The target is the probable chemoreceptor glutamine deamidase CheD from Rheinheimera.

Target sequence: MTHSAPVKVLMPGDYQFSVQPLRIQTLLGSCVAMVFWHPKKRIGGMCHYVLPTRKSNADNDARYADEFMRILLKEIEKHGTKPREYQVRLFGAANMFRQLKTTCADTGPDRNQSTELCHSCVNVSCRNRIAAINESRKYGFTVVEADLGGTVYRYVDFMVGTGTTLVRKAQLAALL

Starting minibinder, 75 residues: DKEKIAKLLFKLIKKFEKGEKFSKKDLKSMKKIYKYLKKLDPEHVDEMLSMYKKAGLSTDFEDAKSAFKFIIFII

The two are predicted to dock like this:
């Protein structure tokens, strides 16, 4: 029974991989959740990364997209699986205020598909969106859904076992 | 510690979605959540504050709506 499965809540910098039924939940503003699901083995998980990258460090830390990808590659290797066997869904990277709007070319109607770097963009939401797409594609993962950007927060609920991903979005404008 | 902060955050989300006003206790919860996030990743919080300043926005943690909005933004 899906509603009886254990629940794991991710805070920024957390990730969870599971080979057992598990509901994984998170809340996203400017950060990104990557959901990864192996449909044949019915295993997978989610991360909540904060920033694309940092200056070099000895340890891998799931707060950074590039470092999480290295963690994920080791994790899936343990299960005898390869990146192309996973379905990836990307959520978050909201630019929640008009004043934080980017001027980069990647903000157009194809923003979920763009991998082009923006040299002048300092907006963390834009950088996180680009990293989610680039890091997923770099290693051969199959991105099957991307719901990034906008002026919303997102609640994500992923069920390991069924592969079901539920996303709820809401505007914070009502607080203004 | 993390589990307690997550429970506070989800309770605040439920109140917001129900249209309930934030209380004085809710503001204390927001300050606890903010302190946790700042301790977890001070560089990220500093970058978020810098973005707010560039946009001409304020992070007034004595105003519950502003505090909640900023917390949601940084997660």
């Amino acid at each position: 029974m899906t509603h009886s499965a254990p629940v794991k809540v991710l805070m920024p910098g957390d990730y969870q991989f599971s080979v057992q039924p598990l509901r994984i939940q998170t809340l996203l503003g400017s950060c990104v959740a990557m959901v990864f699901w192996h449909p044949k083995k019915r295993i997978g998980g989610m991360c909540h990364y904060v920033l694309p990258t940092r200056k070099s460090n000895a340890d891998n830390d799931a707060r950074y997209a590039d470092e999480f990808m290295r963690i994920l590659l080791k994790e899936i290797e343990k299960h005898g699986t390869k990146p192309r066997e996973y379905q990836v869904r990307l959520f978050g990277a909201a630019n929640m205020f008009r004043q934080l709007k980017t001027t980069c070319a990647d903000t157009g109607p194809d923003r979920n598909q763009s991998t082009e770097l923006c040299h002048s963009c300092v907006n963390v939401s834009c950088r996180n969106r680009i990293a989610a797409i680039n890091e997923s594609r770099k290693y051969g993962f199959t991105v099957v859904e991307a719901d990034l950007g906008g002026t919303v927060y997102r609640y994500v609920d992923f069920m390991v076992g069924t592969g079901t991903t539920l996303v709820r979005k809401a505007q914070l404008a009502a607080l203004l | 510690d993390k589990e307690k902060i997550a429970k506070l955050l989800f309770k605040l989300i439920k109140k917001f979605e129900k249209g309930e006003k934030f209380s004085k206790k809710d503001l204390k919860s927001m300050k606890k959540i903010y302190k946790y996030l700042k301790k977890l990743d001070p560089e990220h919080v500093d970058e978020m504050l810098s973005m707010y300043k560039k946009a001409g926005l304020s992070t007034d943690f004595e105003d519950a709506k502003s505090a909640f909005k900023f917390i949601i933004f940084i997660i």

All structures and outcomes here come from computer prediction, and none has been tested in the lab.

The first step is F68W, in the binder's fourth helix, and the interface is predicted to become weaker. F68 rests against the target's L175, and tryptophan does the same, so the larger ring finds no new partner. A few contacts shift elsewhere, including the loss of binder I72 against target Y153. The extra bulk may be unsettling its neighbours. The starting design remains the parent, the sequence on which the next swap is made.

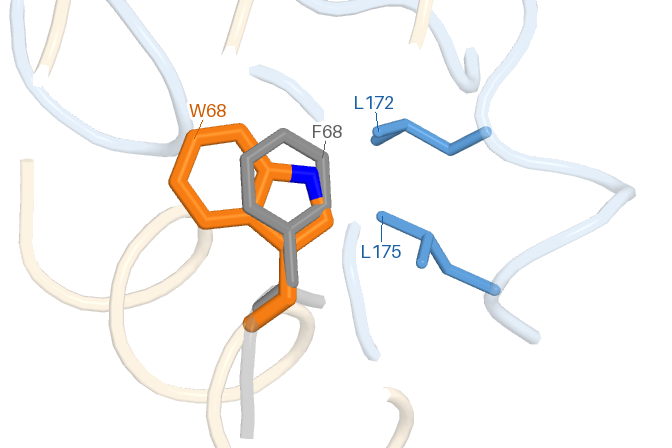
F68W beside target L172 and L175, with the old side chain in gray, the new one in orange and target residues in blue. The close-ups each come from a single predicted structure, whose polar contacts are dashed; the text counts only contacts that most of the models share.

The binder carrying E17F, in the first helix, is expected to bind far less well than the parent. E17 hydrogen bonds to the target's Y153, which a phenyl ring cannot do. After the swap the binder cannot be placed reliably on the target, so there are no new contacts to interpret. Losing that polar link is a plausible cause, and the swap is dropped.

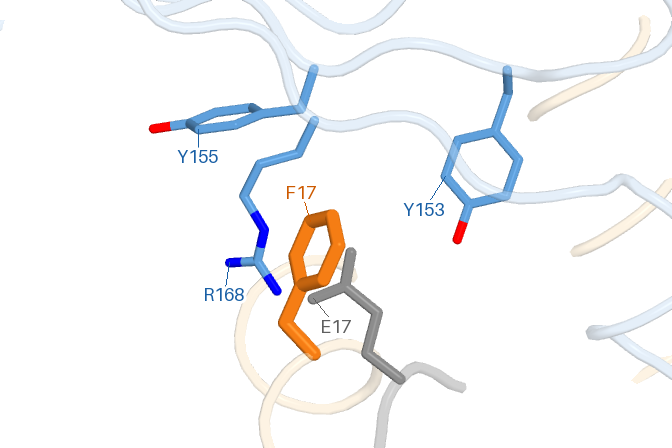
E17F with target Y153, Y155 and R168.

Introduced into the second helix, Y36V produces a loss in predicted binding. The tyrosine lies against the target's M11, while valine makes no lasting contact with the target. Valine is probably too short to reach the methionine, and its branched side chain is also a poorer fit for a helix. Y36 stays.

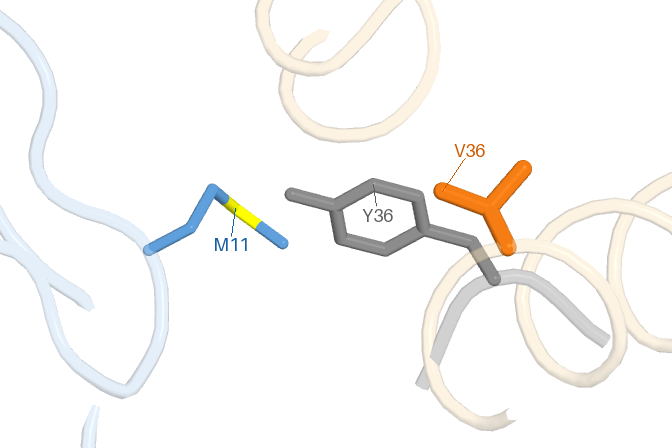
Y36V next to target M11.

With I72M, in the fourth helix, the modelled interface gets weaker. The isoleucine touches both Y153 and L172 of the target, and methionine keeps Y153 but lets go of L172. Both side chains are hydrophobic, so the difference may lie in shape, with the slender, flexible methionine filling this spot less well. The parent is unchanged.

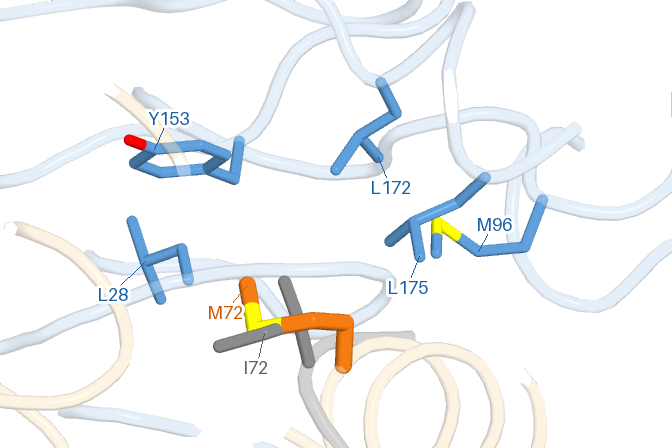
I72M among target L28, M96, Y153, L172 and L175.

The L37A variant falls far short of the parent in predicted binding. L37, in the second helix, sits against the target's P12, and alanine loses that contact. Binder L40 comes off P12 too, and binder F10 off target L27. A proline ring offers a small nonpolar surface, and the leucine seems to matter for covering it and perhaps for supporting the packing nearby. L37 is retained.

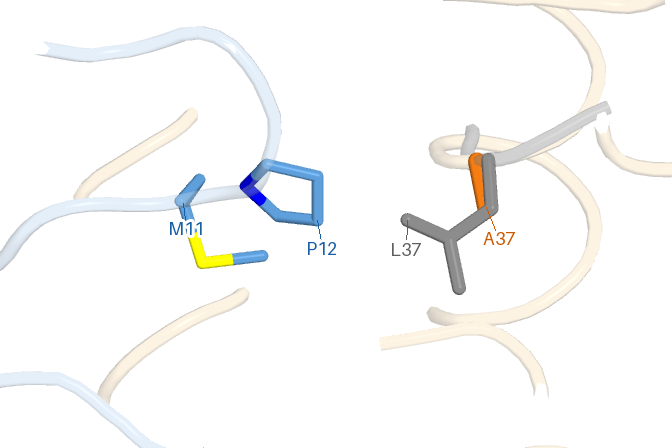
L37A with target M11 and P12.

F16A, in the first helix, produces no real change in computed binding. The phenylalanine touches the target's Y153, L172 and L175, and alanine gives all of that up. The contacts would suggest a loss, so they don't explain this result, though other binder residues do cover the same patch. A side chain can evidently touch plenty of surface and still be dispensable. With no gain, the swap is not kept.

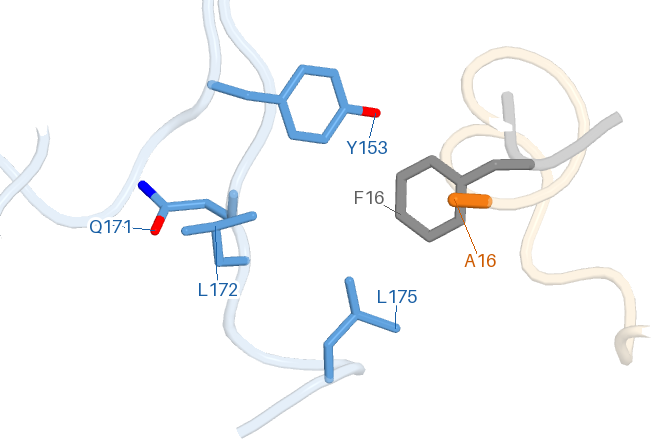
F16A near target Y153, Q171, L172 and L175.

Under E17A, the interface is predicted to become much weaker. The hydrogen bond to target Y153 is removed, and once again the binder has no trustworthy position on the target. Since a small residue and a large one fail alike, crowding is an unlikely explanation. The common factor is the missing carboxylate, which suggests that the glutamate itself helps fix the binder in place. E17 stays.

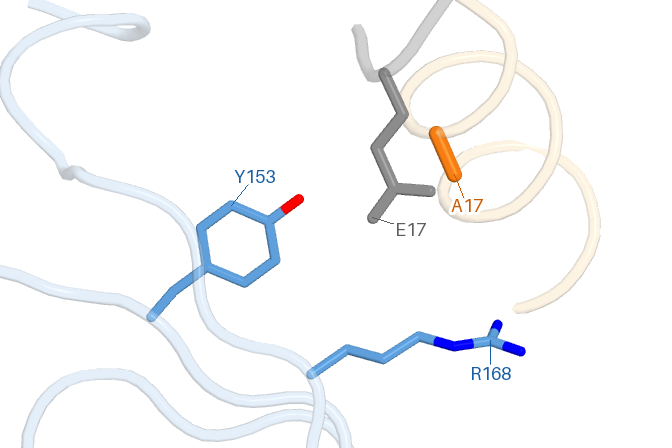
E17A with target Y153 and R168.

The binder with I72L roughly matches the parent in predicted binding. Where isoleucine rests on the target's Y153 and L172, leucine only grazes a wider set: G29, S30, M96, Y153, L172 and L175. Taken with the methionine result, this suggests that the site suits a compact, branched hydrophobic residue, without much regard for where the branch falls. The parent keeps its isoleucine.

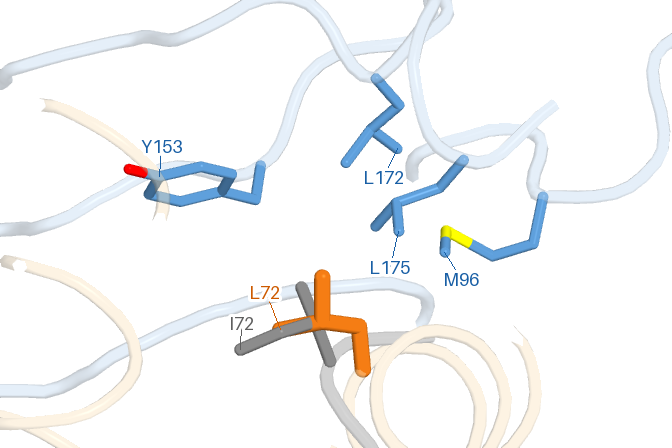
I72L among target M96, Y153, L172 and L175.

F61L, in the loop between the third and fourth helices, produces a large gain in predicted binding. Neither the phenylalanine nor the leucine makes steady contact with the target, and no contacts are gained or lost elsewhere, so the interface doesn't explain it. One possibility is that leucine fits the binder's own fold better and steadies the helices on either side. The F61L design becomes the parent.

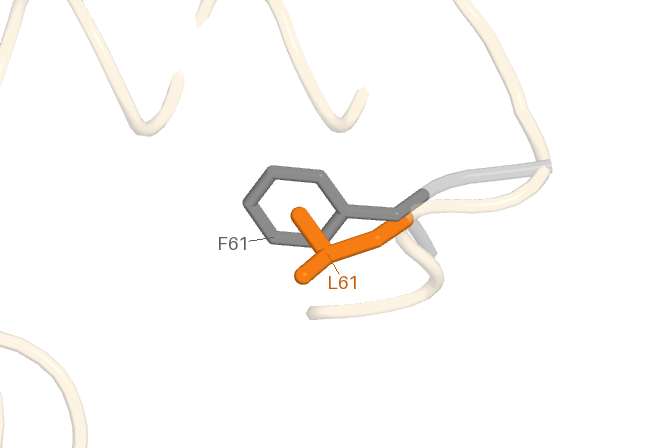
F61L, with no target residue close enough to be drawn.

When F68W is made on this new parent, the modelled interface becomes weaker. Tryptophan again touches only the target's L175, as phenylalanine does. Binder K65 loses its contact with L175, and binder I72 once more loses target Y153. Seeing the same result in both backgrounds supports the idea that the bigger ring disturbs the fourth helix's packing while adding nothing useful. F68 stays.

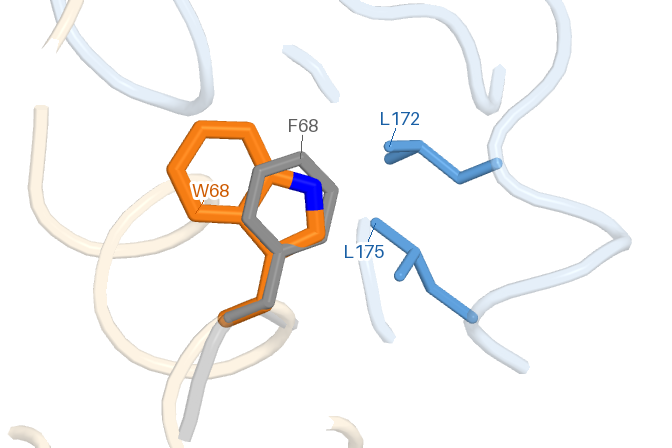
F68W in the F61L background, beside target L172 and L175.

The F10I variant, changed in the first helix, is predicted to bind far less well than the parent. F10 lies across V9, L27 and Y155, all on strands of the target, and isoleucine holds on to V9 alone. It is still hydrophobic, but it probably lacks the reach and flat face needed to span this piece of sheet. The swap is discarded.

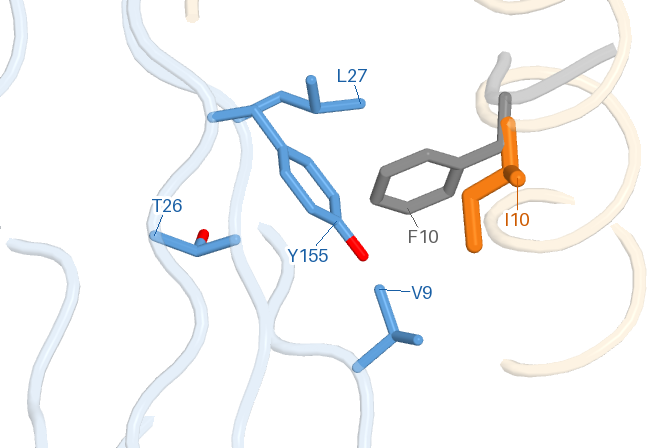
F10I with target V9, T26, L27 and Y155.

A6Y, one turn earlier in that helix, leaves computed binding about where it was. Alanine touches the target's V9, and tyrosine extends to Q25, T26 and L27 as well. Meanwhile binder F10 loses V9, binder L9 loses target M11, and binder I72 loses target Y153. The new contacts may simply be traded for old ones. There is room for a large residue here, but no evident benefit, and A6 is kept.

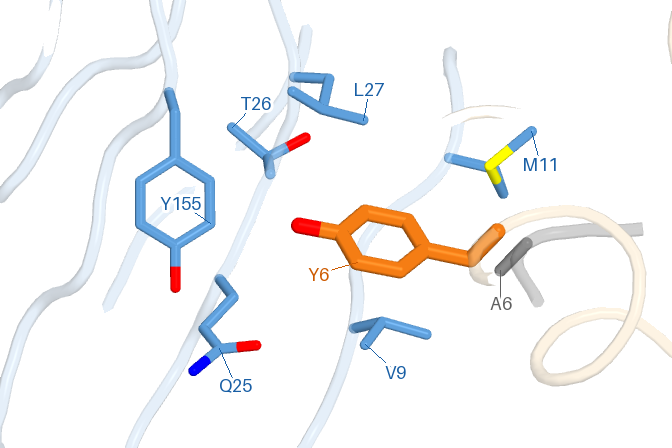
A6Y among target V9, M11, Q25, T26, L27 and Y155.

With F10W, the interface is expected to become weaker. Tryptophan preserves the contacts with target V9, L27 and Y155 and adds T26, so the contacts alone don't account for the loss. The drop is smaller than with isoleucine, perhaps because a broad ring still covers the patch, although it may sit less comfortably than phenylalanine. The parent keeps F10.

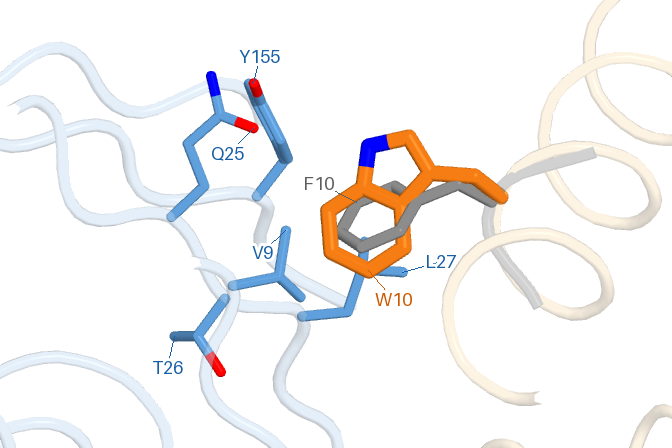
F10W with target V9, Q25, T26, L27 and Y155.

The binder carrying S50K, in the third helix, outperforms the parent in predicted binding. Neither serine nor lysine holds a contact with the target. Elsewhere, binder D41 gains a hydrogen bond to target Y64 and binder H44 meets target L51, while binder A6 leaves target V9. The effect looks indirect: lysine favors a helix more than serine does, and may help this stretch settle against the target. S50K is carried forward, making F61L/S50K the parent.

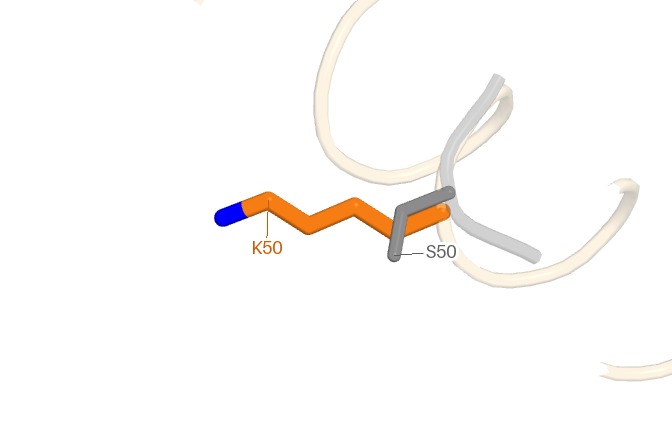
S50K, with no target residue near enough to be drawn.

Introduced into that parent, F10L produces a large loss in predicted binding. Here the phenylalanine touches target V9 and Y155, and leucine retains only Y155. The recently gained contacts of binder D41 and H44 also disappear. As with isoleucine, a smaller aliphatic side chain seems unable to bridge the patch, so the swap is rejected.

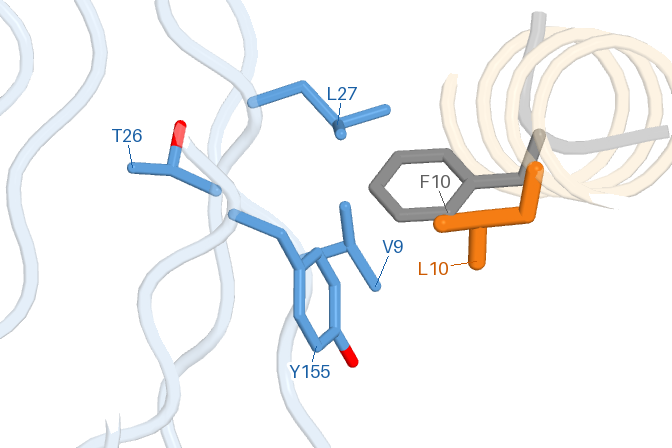
F10L with target V9, T26, L27 and Y155.

Under F10Y, the modelled interface becomes much weaker. Tyrosine keeps target V9 and Y155 and also touches L27, so local coverage is not the problem. Farther away, binder D41 loses its hydrogen bond to target Y64, binder E47 its salt bridge to target R127, and binder L57 its contact with target L100. The added hydroxyl may be awkward to accommodate and shift the whole binder. Being aromatic is apparently not enough, and F10 stays.

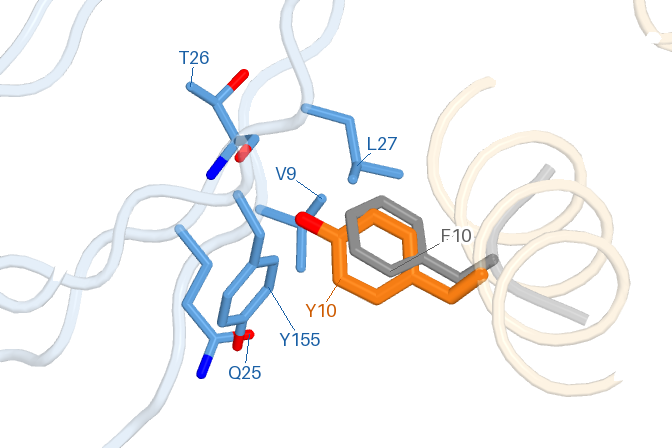
F10Y with target V9, Q25, T26, L27 and Y155.

The L9M variant, also in the first helix, underperforms the parent in computed binding. Leucine and methionine both touch the target's M11 and L27, and binder I5 now reaches M11 too. Across the interface, though, binder A55 loses target Q99, and binder L57 loses both Q99 and L100. The local contacts offer no explanation, but the more flexible methionine may seat the binder a little differently. L9 is kept.

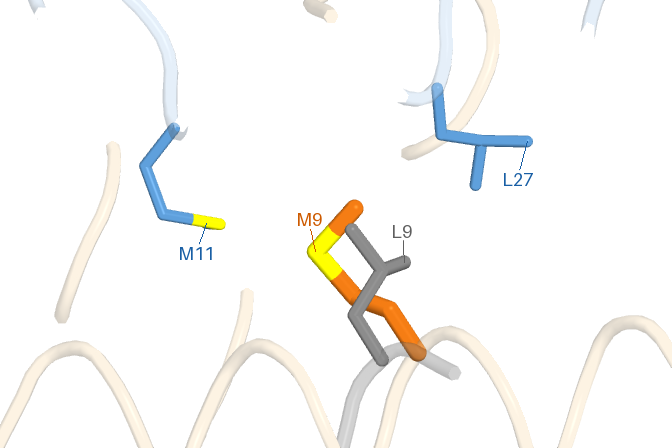
L9M next to target M11 and L27.

The best design overall is F61L/S50K. It is predicted to bind far better than the starting design, and its interface is modelled with confidence.

Final sequence: DKEKIAKLLFKLIKKFEKGEKFSKKDLKSMKKIYKYLKKLDPEHVDEMLKMYKKAGLSTDLEDAKSAFKFIIFII

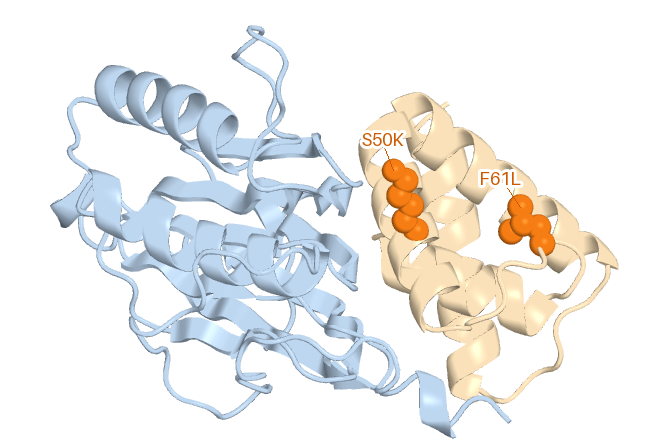
The final complex, with the target in pale blue, the binder in pale orange and the side chains changed from the start, K50 and L61, as orange spheres.

So what does this target want? The predictions favor well-fitted hydrophobic packing together with a key acidic residue. That residue is binder E17, which hydrogen bonds to target Y153 and, in the final design, forms a salt bridge with target R168. Binder position 10 favors phenylalanine against target V9 and Y155 over every alternative tried. Position 37 favors leucine over alanine at target P12, while Y36 and L9 suit target M11. Near target Y153, L172 and L175, the predictions favor isoleucine or leucine at binder position 72 and phenylalanine over tryptophan at 68.

The final model also has the binder's F73 and I75 making backbone hydrogen bonds to the target's G29 to C31 stretch, and binder K2, D41 and E47 pairing with target D14, R63 and R127 respectively. These positions were never varied, so their importance is untested.

The swaps to avoid, by these predictions, are removing the acid at 17, replacing the phenylalanine at 10, shortening 36 or 37, enlarging 68, and putting methionine at 9 or 72. Positions 6 and 16 are more forgiving, at least of the swaps tried. Both predicted gains, leucine at 61 and lysine at 50, come from residues with no steady target contact, so the results favor preserving the key contacts and exploring the scaffold that holds them in place.